# Fitting a nanobody to a bacterial acyl-CoA thioester hydrolase

The surface our nanobody covers on this bacterial acyl-CoA thioester hydrolase combines helices, a short strand and a few loop residues, mixing oily side chains with charged ones.

Target sequence: MSIKLNKDEYKIFYPMQTRWADNDIYGHVNNVQYYAYFDSAVNRYLIEKGGLNIHDDGIVGFVVESKCQYFSPIAYPQTIHIGLRVLRLGNSSVTYEIGIFVEGETLPSAQGHFVHVFVDKQTNKSTAIPKNIHTALNMIQID

Starting nanobody: QVQLVESGGGLVQPGRSLRLSCAASGYSISRYAVAWYRQAPGKQRELVASITSRGSTDYADSVKGRFTISRDNGKNTVYLQMNSLKPEDTAVYYCNVLFPNYWGQGTQVTVSS

Every structure and outcome here is computed, and nothing comes from a binding measurement. Numbering is sequential along each chain, rather than by an antibody scheme. Each round changes the template, meaning the best binder so far, in its binding loops: CDR1, CDR2 and CDR3.

## Round 1

Problem: Should we expect serine 56 to threonine to boost binding?

Solution: No, expect about the same, so the template stays. In CDR2, Ser56 only grazes target Asn138. Threonine adds a methyl group but finds no steady contact.

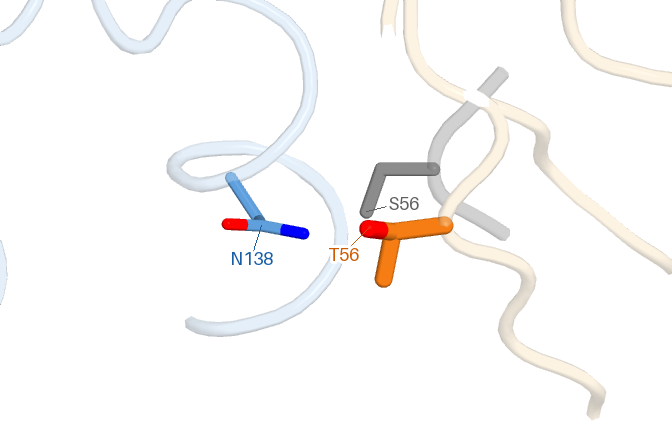
Serine 56 to threonine beside target Asn138, with the old side chain gray, the new one orange and the target blue. The close-ups each come from a single predicted structure, whose polar contacts are dashed; the text counts only contacts that most of the models share.

## Round 2

Problem: Suppose we might order threonine 52 to tryptophan with asparagine 96 to tyrosine. Is it predicted to bind better or worse?

Solution: Worse; predicted binding drops. In the template, Thr52 brushes target Asn138 and Met139, while Asn96 in CDR3 hydrogen-bonds to target Lys49. The rings may be too bulky, but the variant cannot be placed reliably.

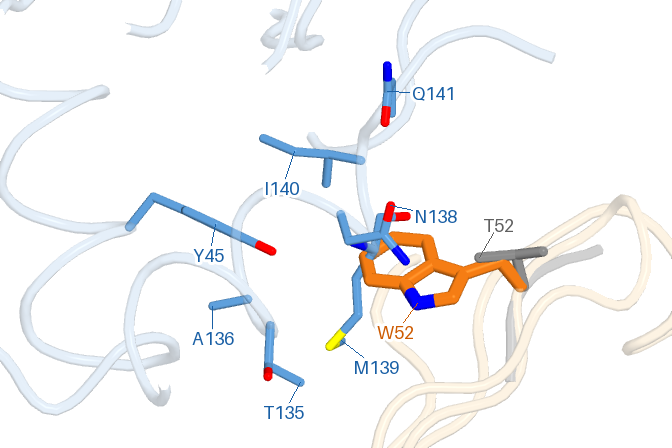
Threonine 52 to tryptophan, laid onto the template's pose, near target Asn138 and Met139.

## Round 3

Problem: Is the target predicted to be bound less tightly after alanine 33 to proline, aspartate 58 to valine, asparagine 96 to tryptophan and phenylalanine 99 to glycine?

Solution: Yes, a looser hold is predicted. The pose is uncertain, but consider what is replaced: Ala33 against target Met139, Asp58 bonded to target Lys131 and Thr135, Asn96 bonded to target Lys49, and Phe99 against target Ile12 and Phe13. Any of these could matter.

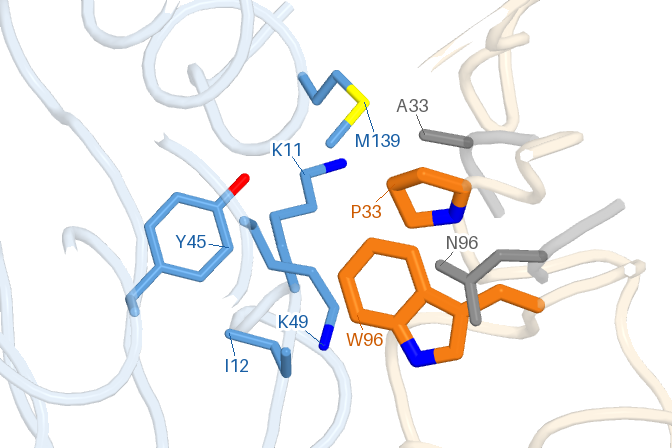
Asparagine 96 to tryptophan and alanine 33 to proline, with target Lys49 and Met139.

## Round 4

Problem: Should alanine 33 to proline with serine 56 to lysine count as a predicted gain-of-binding variant?

Solution: No, it is predicted to lose binding, and no dependable pose emerges. Both variants carrying Pro33 fare worse, so proline may distort CDR1 where it meets target Met139, though it is not tested alone.

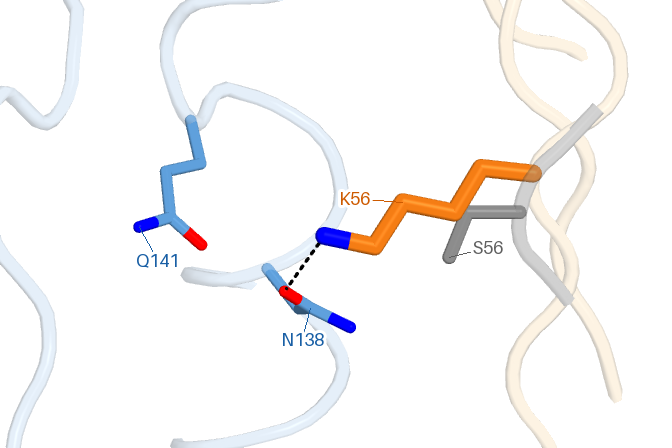
Serine 56 to lysine, with target Asn138 and Gln141.

## Round 5

Problem: With arginine 54 to histidine and phenylalanine 99 to tyrosine, is the binder expected to become less sticky?

Solution: No, it is modelled as stickier, and becomes the template. His54 hydrogen-bonds to target Asp143, whose backbone Arg54 bonded. Tyr99 keeps an aromatic ring against target Ile12 and Phe13, and binder Leu98 gains contact with target Lys49. Neither change can claim the credit alone.

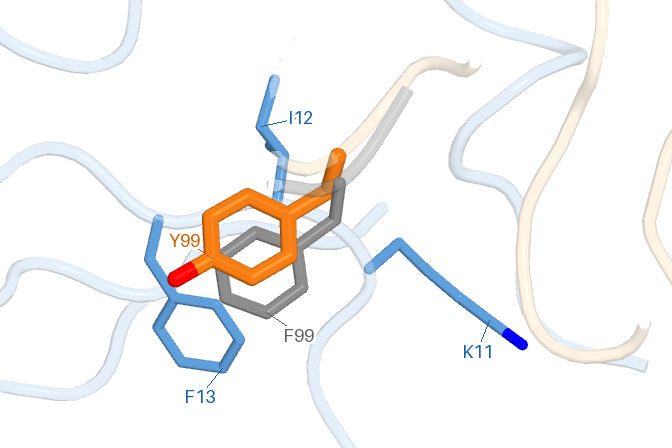
Phenylalanine 99 to tyrosine, with target Lys11, Ile12 and Phe13.

## Round 6

Problem: Should we expect a boost from serine 50 to glutamine and histidine 54 to leucine?

Solution: No, expect a steep decline. Glutamine may crowd target Met139, where the small Ser50 rests, and leucine's side chain cannot hydrogen-bond to target Asp143. Without a trustworthy pose, both explanations are tentative.

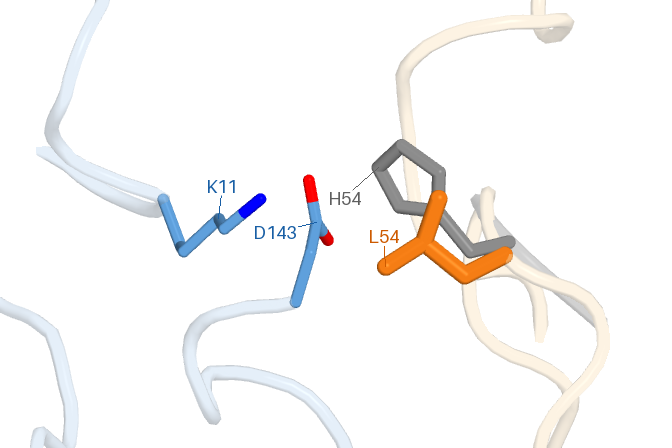
Histidine 54 to leucine, overlaid on the template's pose, with target Lys11 and Asp143.

## Round 7

Problem: Before ordering asparagine 101 to aspartate, can we say whether it is expected to bind better or worse?

Solution: Neither; the prediction is about the same, and the template stays. This CDR3 residue's hydrogen bond to target Lys49 becomes a salt bridge, but the new negative charge lies near target Glu48. Attraction and repulsion may cancel.

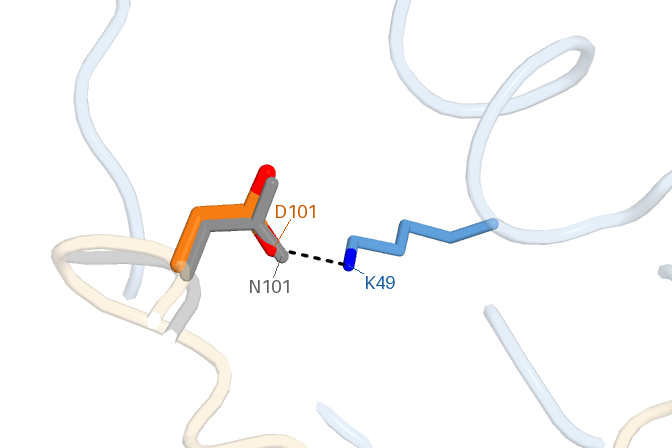
Asparagine 101 to aspartate, with target Lys49.

## Round 8

Problem: Is the target expected to be held less tightly after histidine 54 to arginine and asparagine 101 to aspartate?

Solution: No, about as tightly in the model, so neither is kept. Asp101 meets the same mixed charges. Arg54 touches target Asp143 without a hydrogen bond, and binder Arg31 loses its bond to target Asp8's backbone. Comparison with round 7 suggests that histidine and arginine serve similarly at 54.

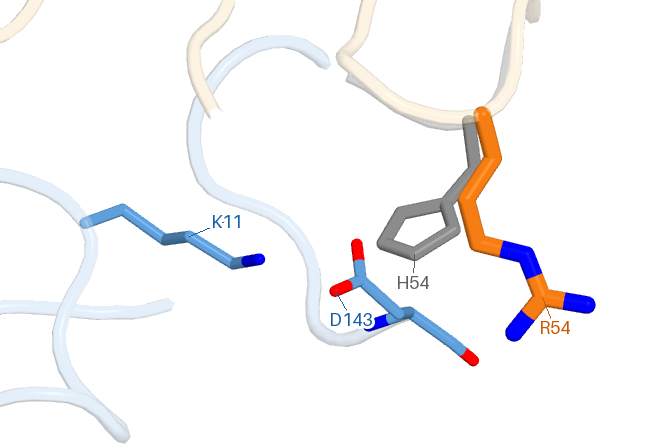
Histidine 54 to arginine, with target Lys11 and Asp143.

## Round 9

Problem: Is leucine 98 to valine a predicted gain-of-binding change?

Solution: No, it is computed to be neutral, and leucine stays. Leu98 in CDR3 nestles against target Ile12, Tyr45, Lys49 and Met139, whereas the shorter valine only skims that patch. The contacts do not explain why this costs so little.

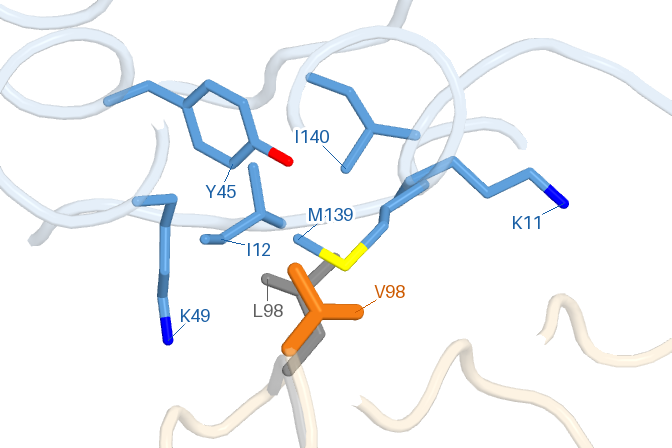
Leucine 98 to valine, with target Ile12, Tyr45, Lys49 and Met139.

## Round 10

Problem: Is the binder modelled as less sticky with histidine 54 to glycine, leucine 98 to valine, tyrosine 99 to phenylalanine and asparagine 101 to aspartate?

Solution: No, predicted stickiness is about equal, and the template stands. Gly54 and Val98 make only glancing contacts, while Phe99 still covers target Ile12 and Phe13. The salt bridge from Asp101 to target Lys49 may offset small losses.

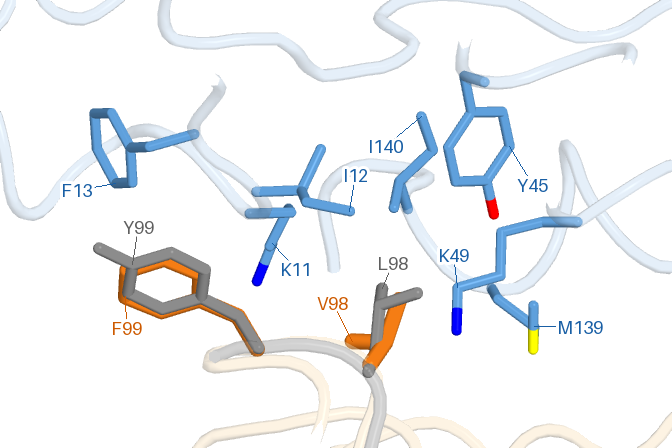
Leucine 98 to valine and tyrosine 99 to phenylalanine, with target Ile12, Phe13 and Met139.

## Round 11

Problem: Are tyrosine 32 to leucine, serine 50 to aspartate, tyrosine 99 to phenylalanine and asparagine 101 to glutamine expected to boost binding?

Solution: No, expect a large decline, with no reliable pose to inspect. In the template, Tyr32 grazes target Lys11 and Ser50 lies against target Met139. A charge beside that oily methionine is a plausible culprit, but the other changes may contribute.

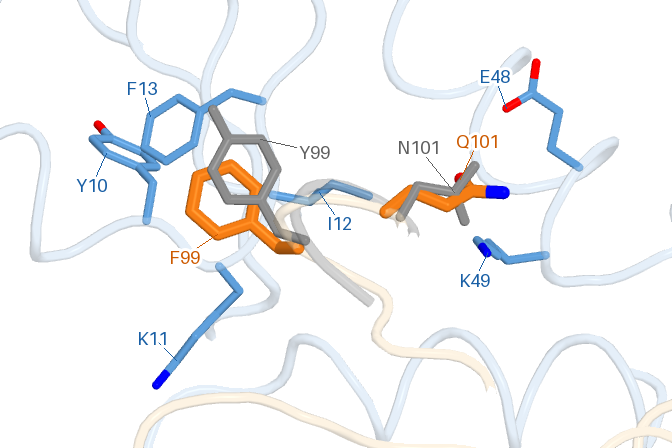
Tyrosine 99 to phenylalanine and asparagine 101 to glutamine, laid onto the template's pose, with target Ile12, Phe13, Glu48 and Lys49.

## Round 12

Problem: We are weighing an order for serine 56 to arginine. Is it predicted to bind better or worse?

Solution: Better; predicted binding improves greatly, giving a new template. Where serine hardly reached target Asn138, arginine hydrogen-bonds to it, bonds to the backbones of target Asn138 and Gln141, and forms a salt bridge with target Asp143. Its reach and charge apparently outweigh the hydrogen bonds lost from binder Arg31 and Asp58 to target Asp8 and Thr135.

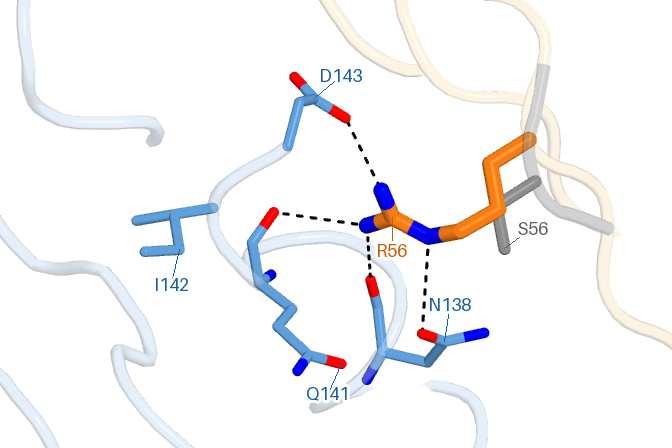
Serine 56 to arginine, with target Asn138, Gln141 and Asp143.

## Round 13

Problem: Is the target predicted to be bound less tightly after threonine 52 to asparagine and tyrosine 99 to phenylalanine?

Solution: Yes, the computed hold is far looser. Both positions keep their packing. Asn52 gains a hydrogen bond to target Asn138's backbone, while binder Arg56 loses its own and binder Asp58 switches from target Asn138 to His134. Since Phe99 is tolerated in round 10, Asn52 may be disturbing this network, though the contacts hardly explain so large a drop.

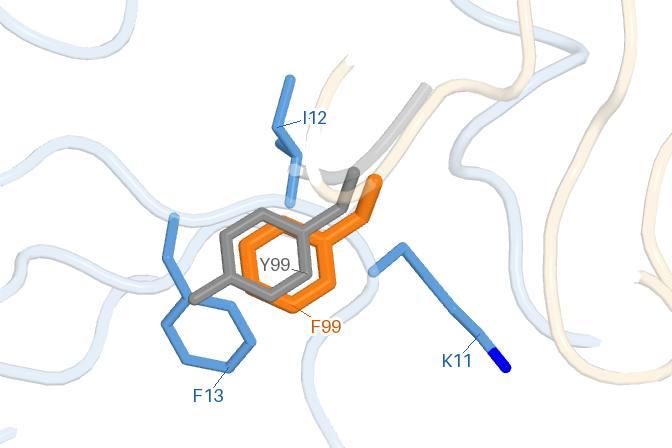
Tyrosine 99 to phenylalanine, with target Lys11, Ile12 and Phe13.

## Round 14

Problem: Do tyrosine 32 to leucine, alanine 33 to valine, leucine 98 to alanine and tyrosine 99 to leucine make a predicted gain-of-binding variant?

Solution: No, a heavy loss is predicted, and the pose is unresolved. Shrinking binder residues 98 and 99 may uncover target Ile12, while Val33 may crowd target Met139. We cannot separate these effects.

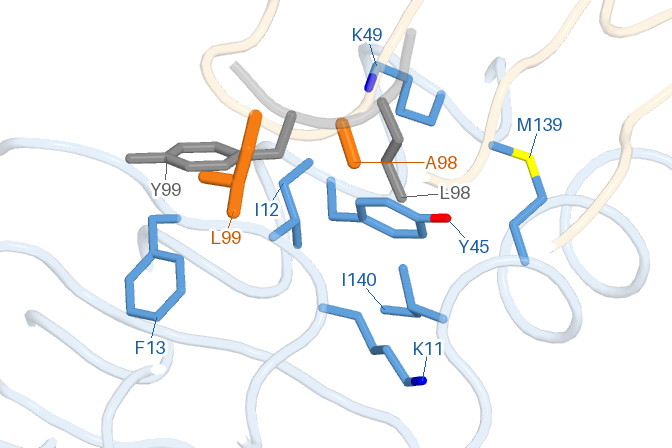
Leucine 98 to alanine and tyrosine 99 to leucine, with target Ile12, Phe13 and Lys49.

## Round 15

Problem: Can you tell whether tyrosine 59 to alanine is expected to make the binder less sticky?

Solution: It is modelled as about equally sticky, so the template stays. Either residue at this CDR2 position only brushes target Lys131 and Thr135, suggesting that the ring contributes little.

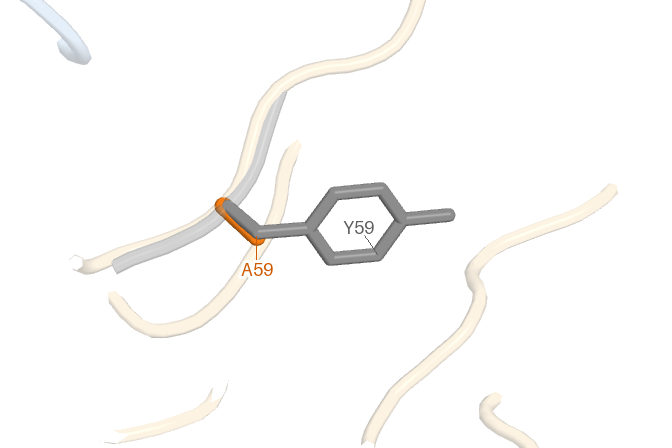
Tyrosine 59 to alanine, with no target residue close enough to draw.

## Round 16

Problem: Should we expect a boost from tyrosine 32 to histidine, histidine 54 to arginine, arginine 56 to glutamine and asparagine 96 to aspartate?

Solution: Yes, a boost is predicted, and all four enter the template. His32 rests against target Lys11 and hydrogen-bonds to its backbone. Asp96 turns a hydrogen bond with target Lys49 into a salt bridge, and binder Ala35 and Tyr37 gain packing on target Met139 and Lys49, respectively. Meanwhile, Gln56 gives up arginine's network, and Arg54 touches target Asp143 without histidine's hydrogen bond. The gains seem to outweigh the losses, but no change is isolated.

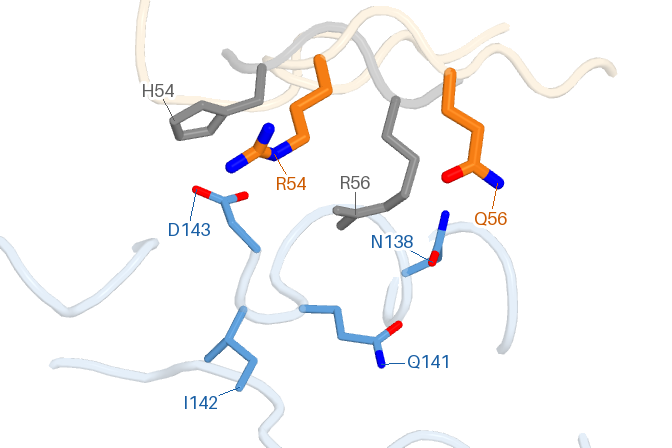
Arginine 56 to glutamine and histidine 54 to arginine, with target Asn138, Gln141 and Asp143.

## Round 17

Problem: If we order arginine 31 to histidine, alanine 33 to tyrosine, tyrosine 59 to aspartate and leucine 98 to serine, is predicted binding better or worse?

Solution: Worse; predicted binding drops sharply. His31 loses the salt bridge to target Asp8, and Asp59 loses a backbone hydrogen bond with target Lys131. Ser98 trades oily contact with target Ile12 and Met139 for a bond to target Lys11's backbone. Tyr33 presses against target Met139 and Ile140, apparently without making up the difference.

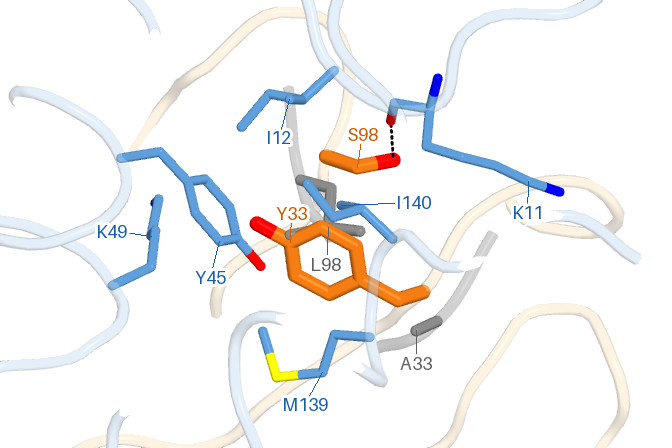
Leucine 98 to serine and alanine 33 to tyrosine, with target Lys11, Ile12, Met139 and Ile140.

## What does this target want?

The best design is the round 16 template, predicted to bind far better than the start, with moderate confidence in its interface. It differs from the start at His32, Gln56, Asp96 and Tyr99.

Final sequence: QVQLVESGGGLVQPGRSLRLSCAASGYSISRHAVAWYRQAPGKQRELVASITSRGQTDYADSVKGRFTISRDNGKNTVYLQMNSLKPEDTAVYYCDVLYPNYWGQGTQVTVSS

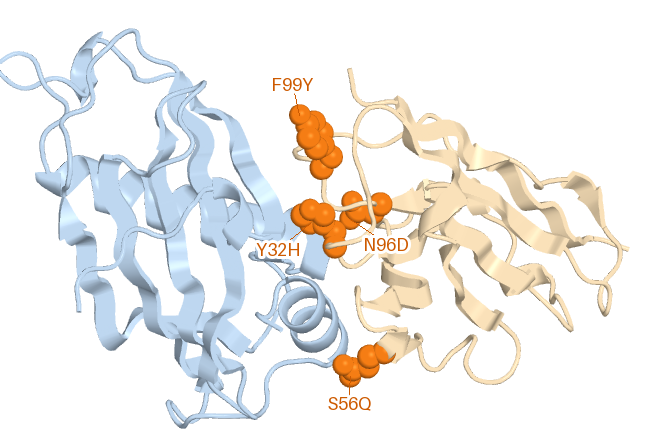
The whole final complex, with the target pale blue, the binder pale orange and side chains that differ from the start as orange spheres.

Around target Met139 and Ile12, the predictions favor small binder residues at 33 and 50 and a hydrophobic one at 98, where leucine or valine serves. They also favor an aromatic residue at 99, although in the final model it is binder Pro100 that lies against target Phe13.

Around that oily patch, they favor well-placed polar partners. Arginine at 56, reaching target Asn138, Gln141 and Asp143, is the only change that improves predicted binding when tried alone. Yet the best design does without it, in a combination that pairs Asp96 with target Lys49 and His32 with target Lys11. It also has Arg31 paired with target Asp8, and Asp58 with target Thr135. Binder positions 54 and 59 appear more forgiving, and aspartate at 101, near target Glu48, brings no net gain.

The predictions disfavor variants with proline or larger residues at 33, glutamine or aspartate at 50, tryptophan or asparagine at 52, aromatic rings at 96, and alanine or serine at 98. Each of these warnings comes from changes made in combination, so treat them as likely hazards rather than isolated causes.